# Reading the interface of a minibinder for a DUF3055 protein

The binder covers an exposed strand edge and a neighbouring helix on its target, a DUF3055 domain-containing protein from Bacillales. The binder's third strand runs along that edge, while its other strands and third helix lie on either side. Every structure and binding effect here is computed rather than measured.

Target sequence: MKLDILLEEVERQQIGYHCIVSNSHRYDIAVTYSQQFLGKAMVTSIQNGRMVLLSQEDIGEEQYWATRLGIEVEDIEEFQSFFYMILQSQRLEEQY

Starting binder, 86 residues: RESLREQLRRYLPDLSDESVERLLRAMPNPESVSFEVYREGNLTIYEFEFRDSGISLSVIVKGGSLTAEEVAELVLDQLEFLKENQ

Co-folded model of the target and the binder:
Amino acid sequence: MKLDILLEEVERQQIGYHCIVSNSHRYDIAVTYSQQFLGKAMVTSIQNGRMVLLSQEDIGEEQYWATRLGIEVEDIEEFQSFFYMILQSQRLEEQY
Amino acid sequence: RESLREQLRRYLPDLSDESVERLLRAMPNPESVSFEVYREGNLTIYEFEFRDSGISLSVIVKGGSLTAEEVAELVLDQLEFLKENQ
Repeated sequence: MKLDILLEEVERQQIGYHCIVSNSHRYDIAVTYSQQFLGKAMVTSIQNGRMVLLSQEDIGEEQYWATRLGIEVEDIEEFQSFFYMILQSQRLEEQY
Repeated sequence: RESLREQLRRYLPDLSDESVERLLRAMPNPESVSFEVYREGNLTIYEFEFRDSGISLSVIVKGGSLTAEEVAELVLDQLEFLKENQ
């Protein structure tokens, strides 16, 4: 029966561990992507244990994520570039 | 197919033989690991992909570059952290 084959699909979850280095700071960030997050990535600061769910639309909300993740003002621009990079859905799904 | 050792030599030619071996020993299955260095805007990304587990591990730096040895030490620190917290 062809319908038995529909149960062979498995959801893949990807996790990235990133060490982001600025001139004077080191940030250890974990990023988790799942379809359960409805197109957002879970971004966790290993240093303070806090998390945010981010989509590309949230990148401009720097007060929101910088405060929660403990990111210094001088490093916000680097993190915006980082977030744009990691929130490309095709790249996240191709990390298998 | 290019091995992880060959990728390390290509992207980090200044990396010492000792550091290459330290990195290879720190990885449980180096045959399933790939390494790439690329730029995105003003960022330089040093990225390892562990195909068996679906994990990626990266060092990301703005504007400047780390030496090959500094990259290796940061990656070894990340690998140690992951082993201790599993």

Each mutant is made from the best design so far, called the parent, and compared with it.

## The third helix and the paired strand

Leu82Ile: keep or toss, binding-wise? Either would do, as predicted binding is about the same, and the parent stays. Both residues, in the binder's third helix, rest against target Tyr17, whose ring seems to accept either hydrophobic shape.

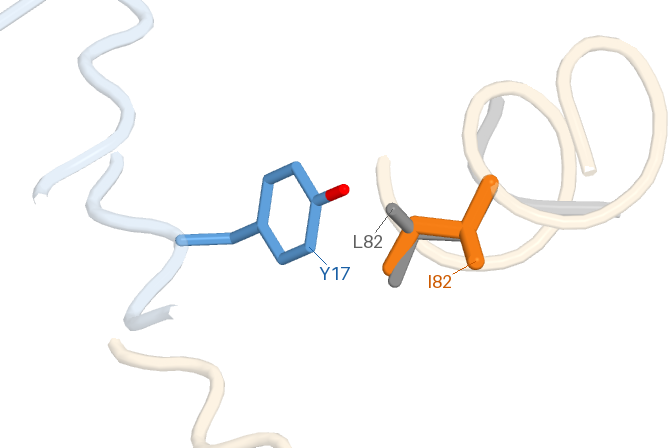
Leu82Ile beside target Tyr17, with the old side chain gray, the new one orange and target residues blue. The close-ups each come from a single predicted structure, whose polar contacts are dashed; the text goes by what most predictions agree on, which may be fewer bonds.

Is Ser56Thr likely to make the binder stickier? Yes, it is predicted to be stickier, and this mutant becomes the parent. Both residues make backbone hydrogen bonds from the third strand to target Ile15 and Tyr17. No new contact explains the gain, but threonine's branched side chain favors strands and may steady the pairing.

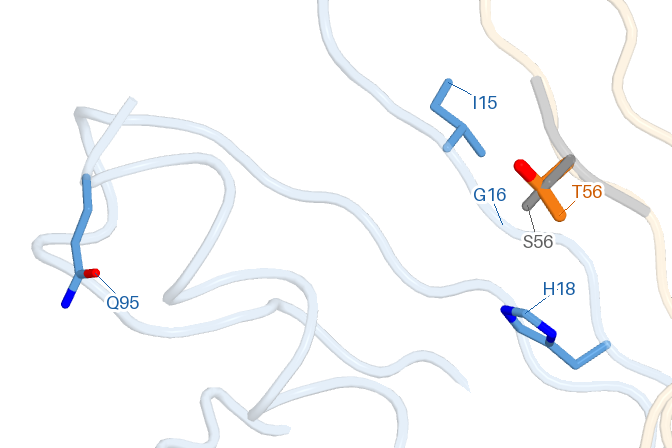
Ser56Thr with target Ile15, Gly16, His18 and Gln95.

True or false: Lys62Pro changes binding very little. False; modelled binding improves, so proline joins Thr56 in the parent. Lysine, further along the same strand, forms a salt bridge with target Glu77 and touches target Glu78, with a backbone hydrogen bond to it. Proline gives up the polar bonds and nestles against target Ile20, Ser22 and Glu78.

Meanwhile, binder Asn42 gains a hydrogen bond to target Glu78 and binder Leu43 reaches target Met85, though binder Val61 loosens against target Val21. A compact, rigid ring apparently suits this spot better than a flexible charge.

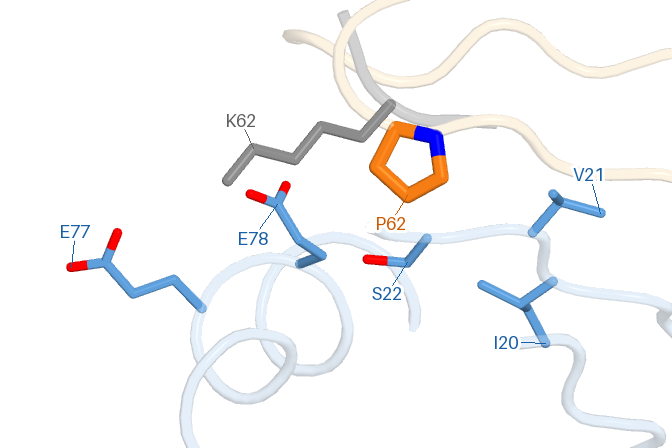
Lys62Pro with target Ile20, Val21, Ser22, Glu77 and Glu78.

Suppose someone claims that Gln78Leu and the parent bind about equally. Is that true? No, the mutant is predicted to bind worse and is dropped. Glutamine reaches from the binder's third helix to hydrogen-bond with the backbone of target Tyr17. Leucine touches target Tyr17 and Cys19 but cannot make that bond, so it may leave a polar backbone group covered without a partner.

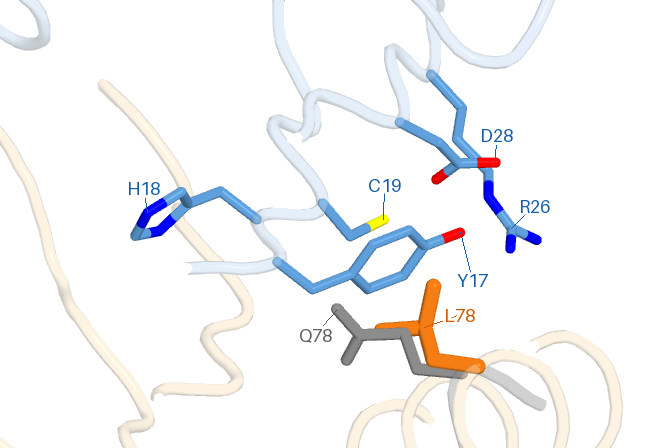
Gln78Leu with target Tyr17, His18, Cys19, Arg26 and Asp28.

## The end of the third strand and its loop

Keep or toss Val61Ala? Toss it, since computed binding worsens. Valine only grazes target Val21, and alanine grazes target Val21 and Glu78. The larger changes are nearby: binder Asn42 loses its hydrogen bond, and binder Leu43 shifts from target Phe82 and Met85 toward Glu78. Valine may support the strand that positions these neighbours.

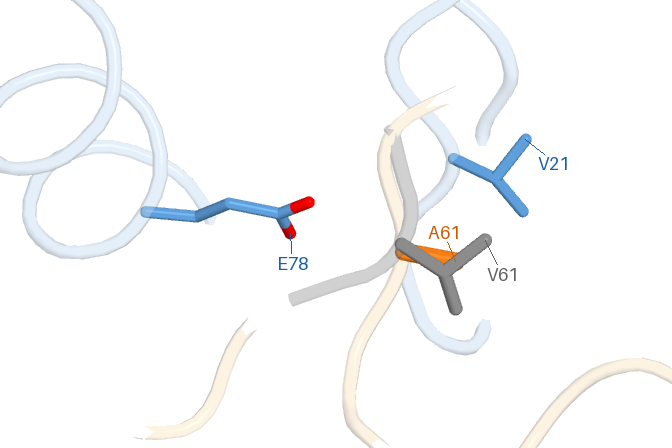
Val61Ala with target Val21 and Glu78.

Would Ser65Lys make the binder stickier? No, it is expected to be far less sticky, and serine stays. This loop serine has no lasting contact with the target. Lysine hydrogen-bonds to target Asn23 and the backbone of target Ser22, while binder Leu74 loses touch with target Cys19. Exposed hydrogen bonds compete with water, and these may not repay a disturbance to the loop or helix.

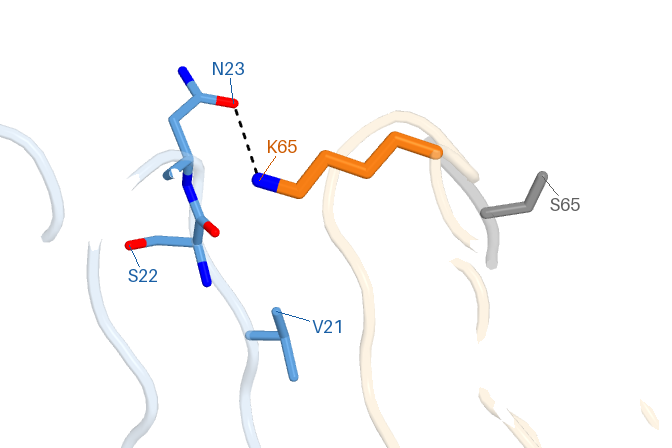
Ser65Lys with target Val21, Ser22 and Asn23.

## The flanks, near target Met85 and Tyr17

True or false: Glu40Val makes little difference. False; predicted binding deteriorates, and the substitution is discarded. Both side chains, on the binder's first strand, lie against target Met85. Binder Gln78 also loses its hydrogen bond, but the local contacts offer no clear explanation.

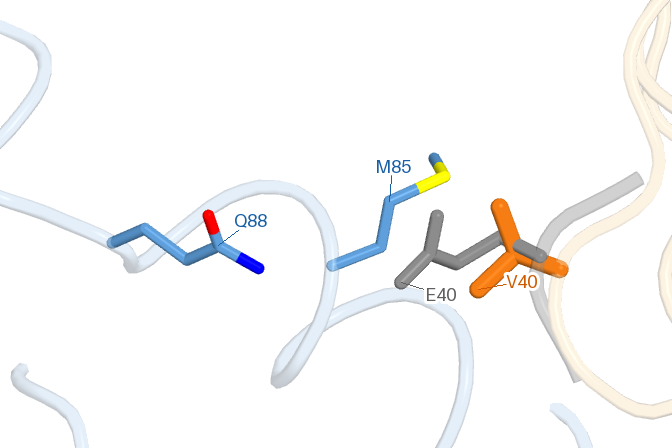
Glu40Val with target Met85 and Gln88.

Is it true that Leu82Met and the parent bind about equally? Yes, according to the prediction, so leucine stays. Methionine keeps the contact with target Tyr17, as isoleucine does. Binder Leu43 slips off target Phe82 at no evident cost.

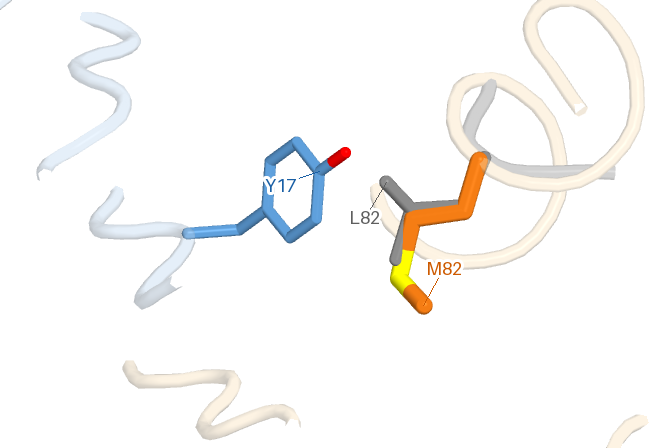
Leu82Met with target Tyr17.

Is Gln86Tyr one to keep or toss? It hardly matters to predicted binding, and the parent stands. The binder's terminal glutamine only brushes target Tyr17, and tyrosine finds no stable partner. Binder Gln78 loses its hydrogen bond here too, so that loss alone need not signal a poorer design.

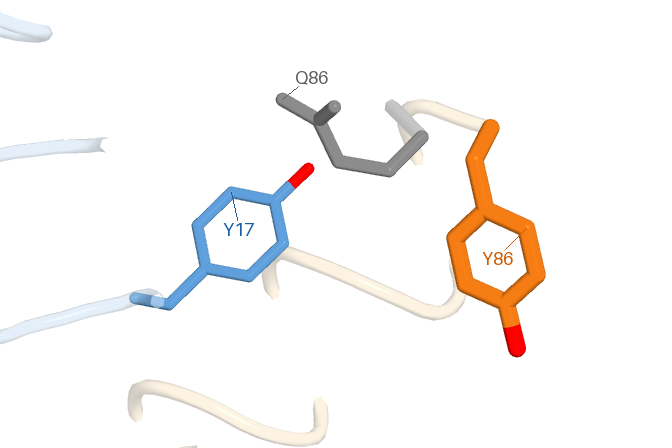
Gln86Tyr with target Tyr17.

Is Tyr38Phe likely to be stickier? No, binding is likely unchanged, and tyrosine is retained. On the binder's first strand, tyrosine just skims target Met85, while phenylalanine makes no consistent contact. The hydroxyl seems to contribute little.

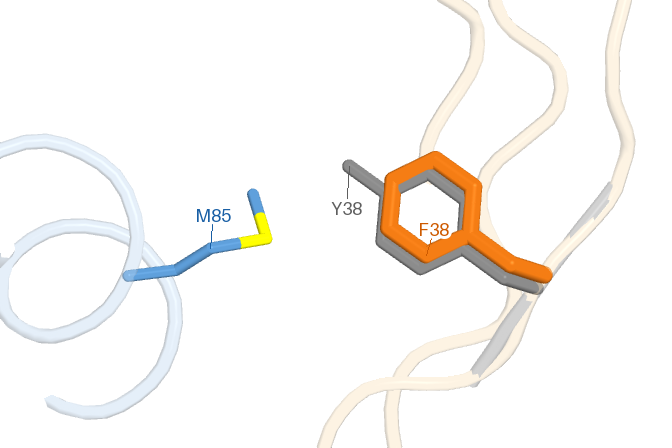
Tyr38Phe with target Met85.

## Along the binder's sheet

True or false: Pro62Gly leaves binding much as it is. False; modelled binding deteriorates sharply, and proline stays. Glycine adds a backbone hydrogen bond with target Val21, and binder Leu66 now touches that residue. However, the ring's contacts with target Ile20, Ser22 and Glu78 vanish, along with the hydrogen bonds of binder Asn42 and Gln78 and binder Leu43's contact with target Met85. With lysine also behind proline, filling this niche rigidly appears to be what counts.

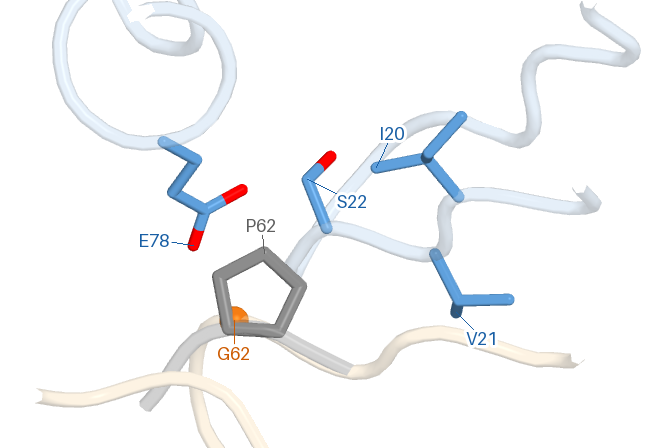
Pro62Gly with target Ile20, Val21, Ser22 and Glu78.

Consider the claim that Leu43Phe binds about as well as the parent. Does it hold? It does in the prediction, so the parent is unchanged. From the binder's second strand, both residues cover target Ser81, Phe82 and Met85. This helical patch seems to have room for a ring without rewarding it.

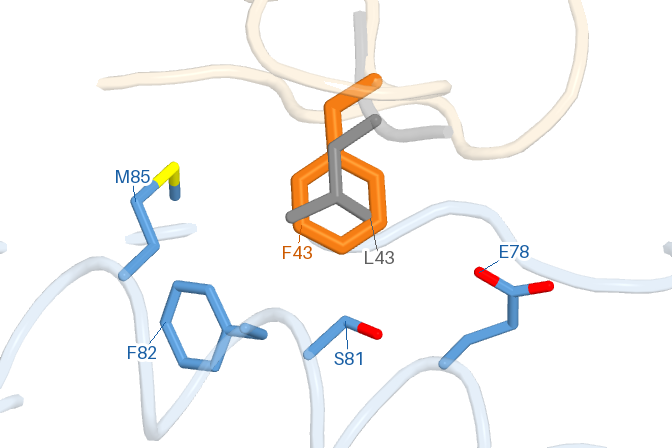
Leu43Phe with target Glu78, Ser81, Phe82 and Met85.

Gly54Tyr: keep or toss? Either, since computed binding is essentially unaffected; glycine remains. At the start of the third strand, glycine lightly touches target Gln14 and Ile15. Tyrosine leans on target Arg12 and makes a backbone hydrogen bond with target Ile15. These additions may be too peripheral to matter.

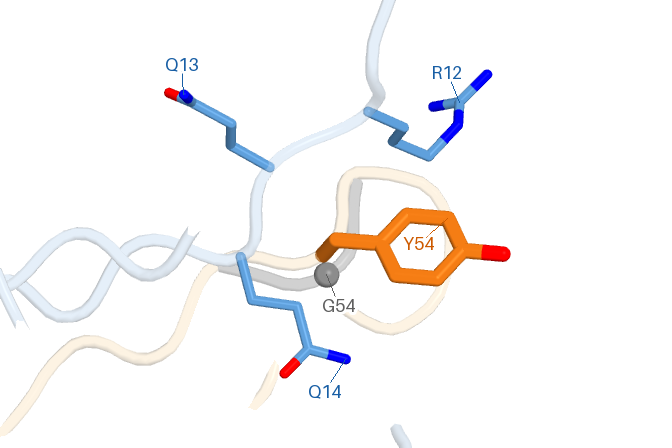
Gly54Tyr with target Arg12, Gln13 and Gln14.

Should Ile60Leu make the binder stickier? No, it is predicted to be much less sticky and is set aside. Both residues sit against target His18, Ile20 and Phe82, with backbone hydrogen bonds to target Cys19 and Val21. Yet binder Pro62 loses target Ile20, and binder Asn42 and Gln78 lose their hydrogen bonds. Isoleucine branches next to the backbone and leucine one carbon further out, a difference that may unsettle both the strand and the fit.

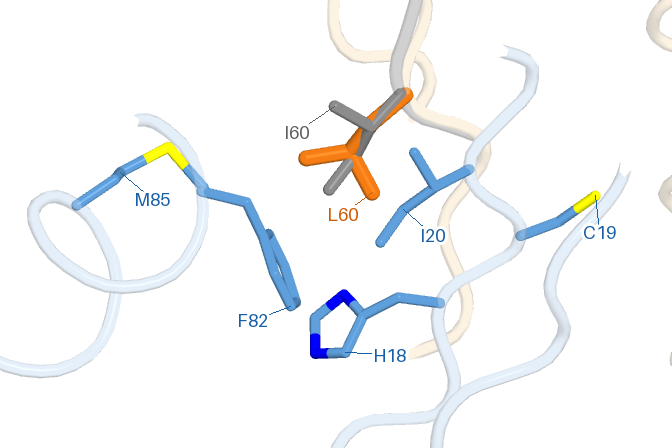
Ile60Leu with target His18, Cys19, Ile20, Phe82 and Met85.

True or false: Val59Thr has little effect. False; predicted binding falls steeply, so valine stays. This third-strand valine makes only glancing contact with target Cys19, as threonine does with target Cys19 and Val21. Small shifts elsewhere explain little. The two side chains are similar in shape, so the likely problem is a hydroxyl placed in hydrophobic surroundings.

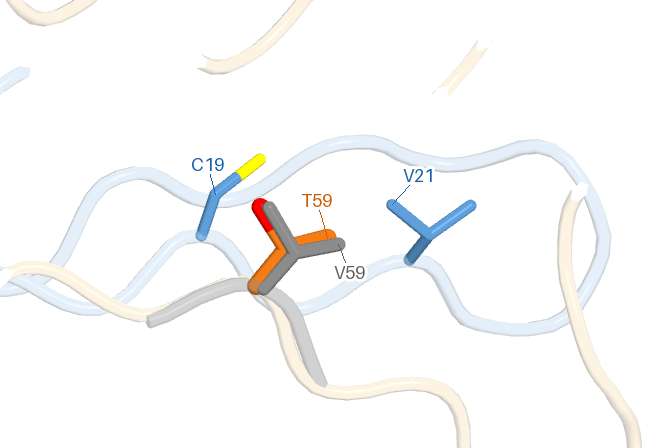
Val59Thr with target Cys19 and Val21.

Do Val61Gly and the parent bind about equally? No, the mutant is expected to bind far worse and is rejected. Like alanine, glycine only grazes target Val21 and Glu78. Binder Asn42 again loses its hydrogen bond, binder Leu43 leaves target Met85, and now binder Pro62 leaves target Ile20. The decline from valine through alanine to glycine fits a progressive loss of support for the strand.

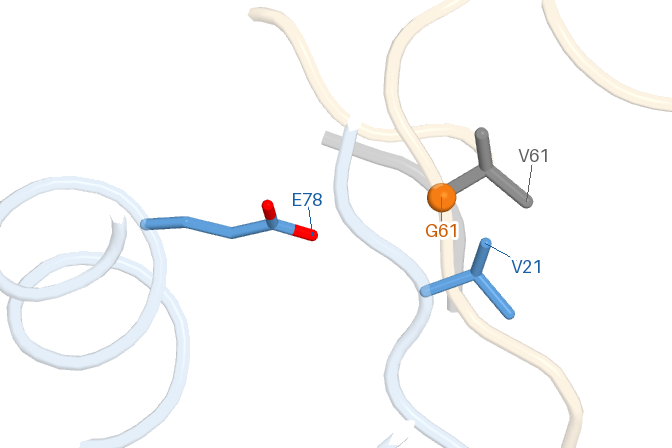
Val61Gly with target Val21 and Glu78.

## The contact face of the third helix

Asp77Glu: a keeper, or one to toss? Toss it; modelled binding worsens. Both acids form a salt bridge from the binder's helix to target Arg26, but the mutant loses the hydrogen bond between binder Asn42 and target Glu78. The longer side chain may hold the bridge at a less favorable spacing.

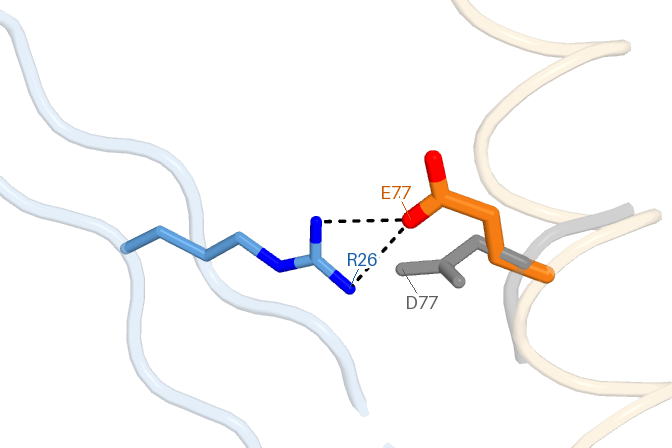
Asp77Glu with target Arg26.

Is Leu82Asp likely to be stickier than the parent? No, it is likely less sticky, and leucine stays. Aspartate abandons the contact with target Tyr17, and binder Gln78 loses its hydrogen bond to that residue's backbone. Since isoleucine and methionine are tolerated, the ring probably needs a hydrophobic partner more than a particular shape.

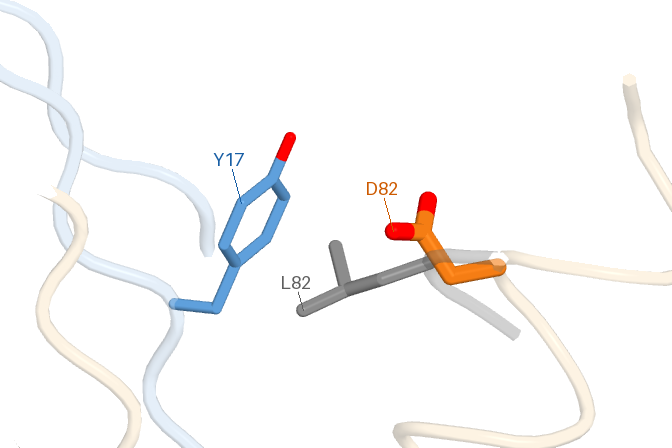
Leu82Asp with target Tyr17.

## What this target wants

The best design carries Ser56Thr/Lys62Pro. It is predicted to bind far better than the start, with a confidently modelled interface.

Final sequence: RESLREQLRRYLPDLSDESVERLLRAMPNPESVSFEVYREGNLTIYEFEFRDSGITLSVIVPGGSLTAEEVAELVLDQLEFLKENQ

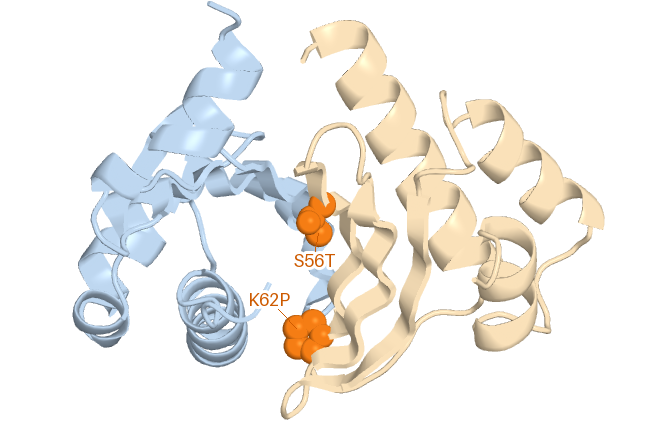
The final complex, with the target pale blue, the binder pale orange and side chains that differ from the start as orange spheres.

The predictions favor a firm binder strand paired with target Ile15 through Val21, using the backbones of binder Thr56, Ser58 and Ile60. They prefer side chains branched next to the backbone: threonine at 56, isoleucine at 60, and valine at 59 and 61, even though those valines scarcely meet the target. Proline at 62 then fits against target Ile20, Ser22 and Glu78.

On one flank, they favor binder leucine or phenylalanine at 43 over target Phe82 and Met85, with glutamate retained at 40. On the other, they favor binder Asp77 opposite target Arg26, Gln78 toward the backbone of target Tyr17, and a hydrophobic residue at 82 against its ring. Binder Asn42, Ile45, Ile55, Leu74 and Phe81 also make contacts, but their preferences are untested.

The predictions argue against glycine at binder positions 61 and 62, alanine at 61, leucine at 60 or 78, a hydroxyl at 59, lysine at 65, valine at 40, a longer acid at 77 and an acid at 82. The substitutions tried at 38, 54 and 86 make little difference. Overall, they favor preserving the shape of the paired strand over adding contacts around its edges.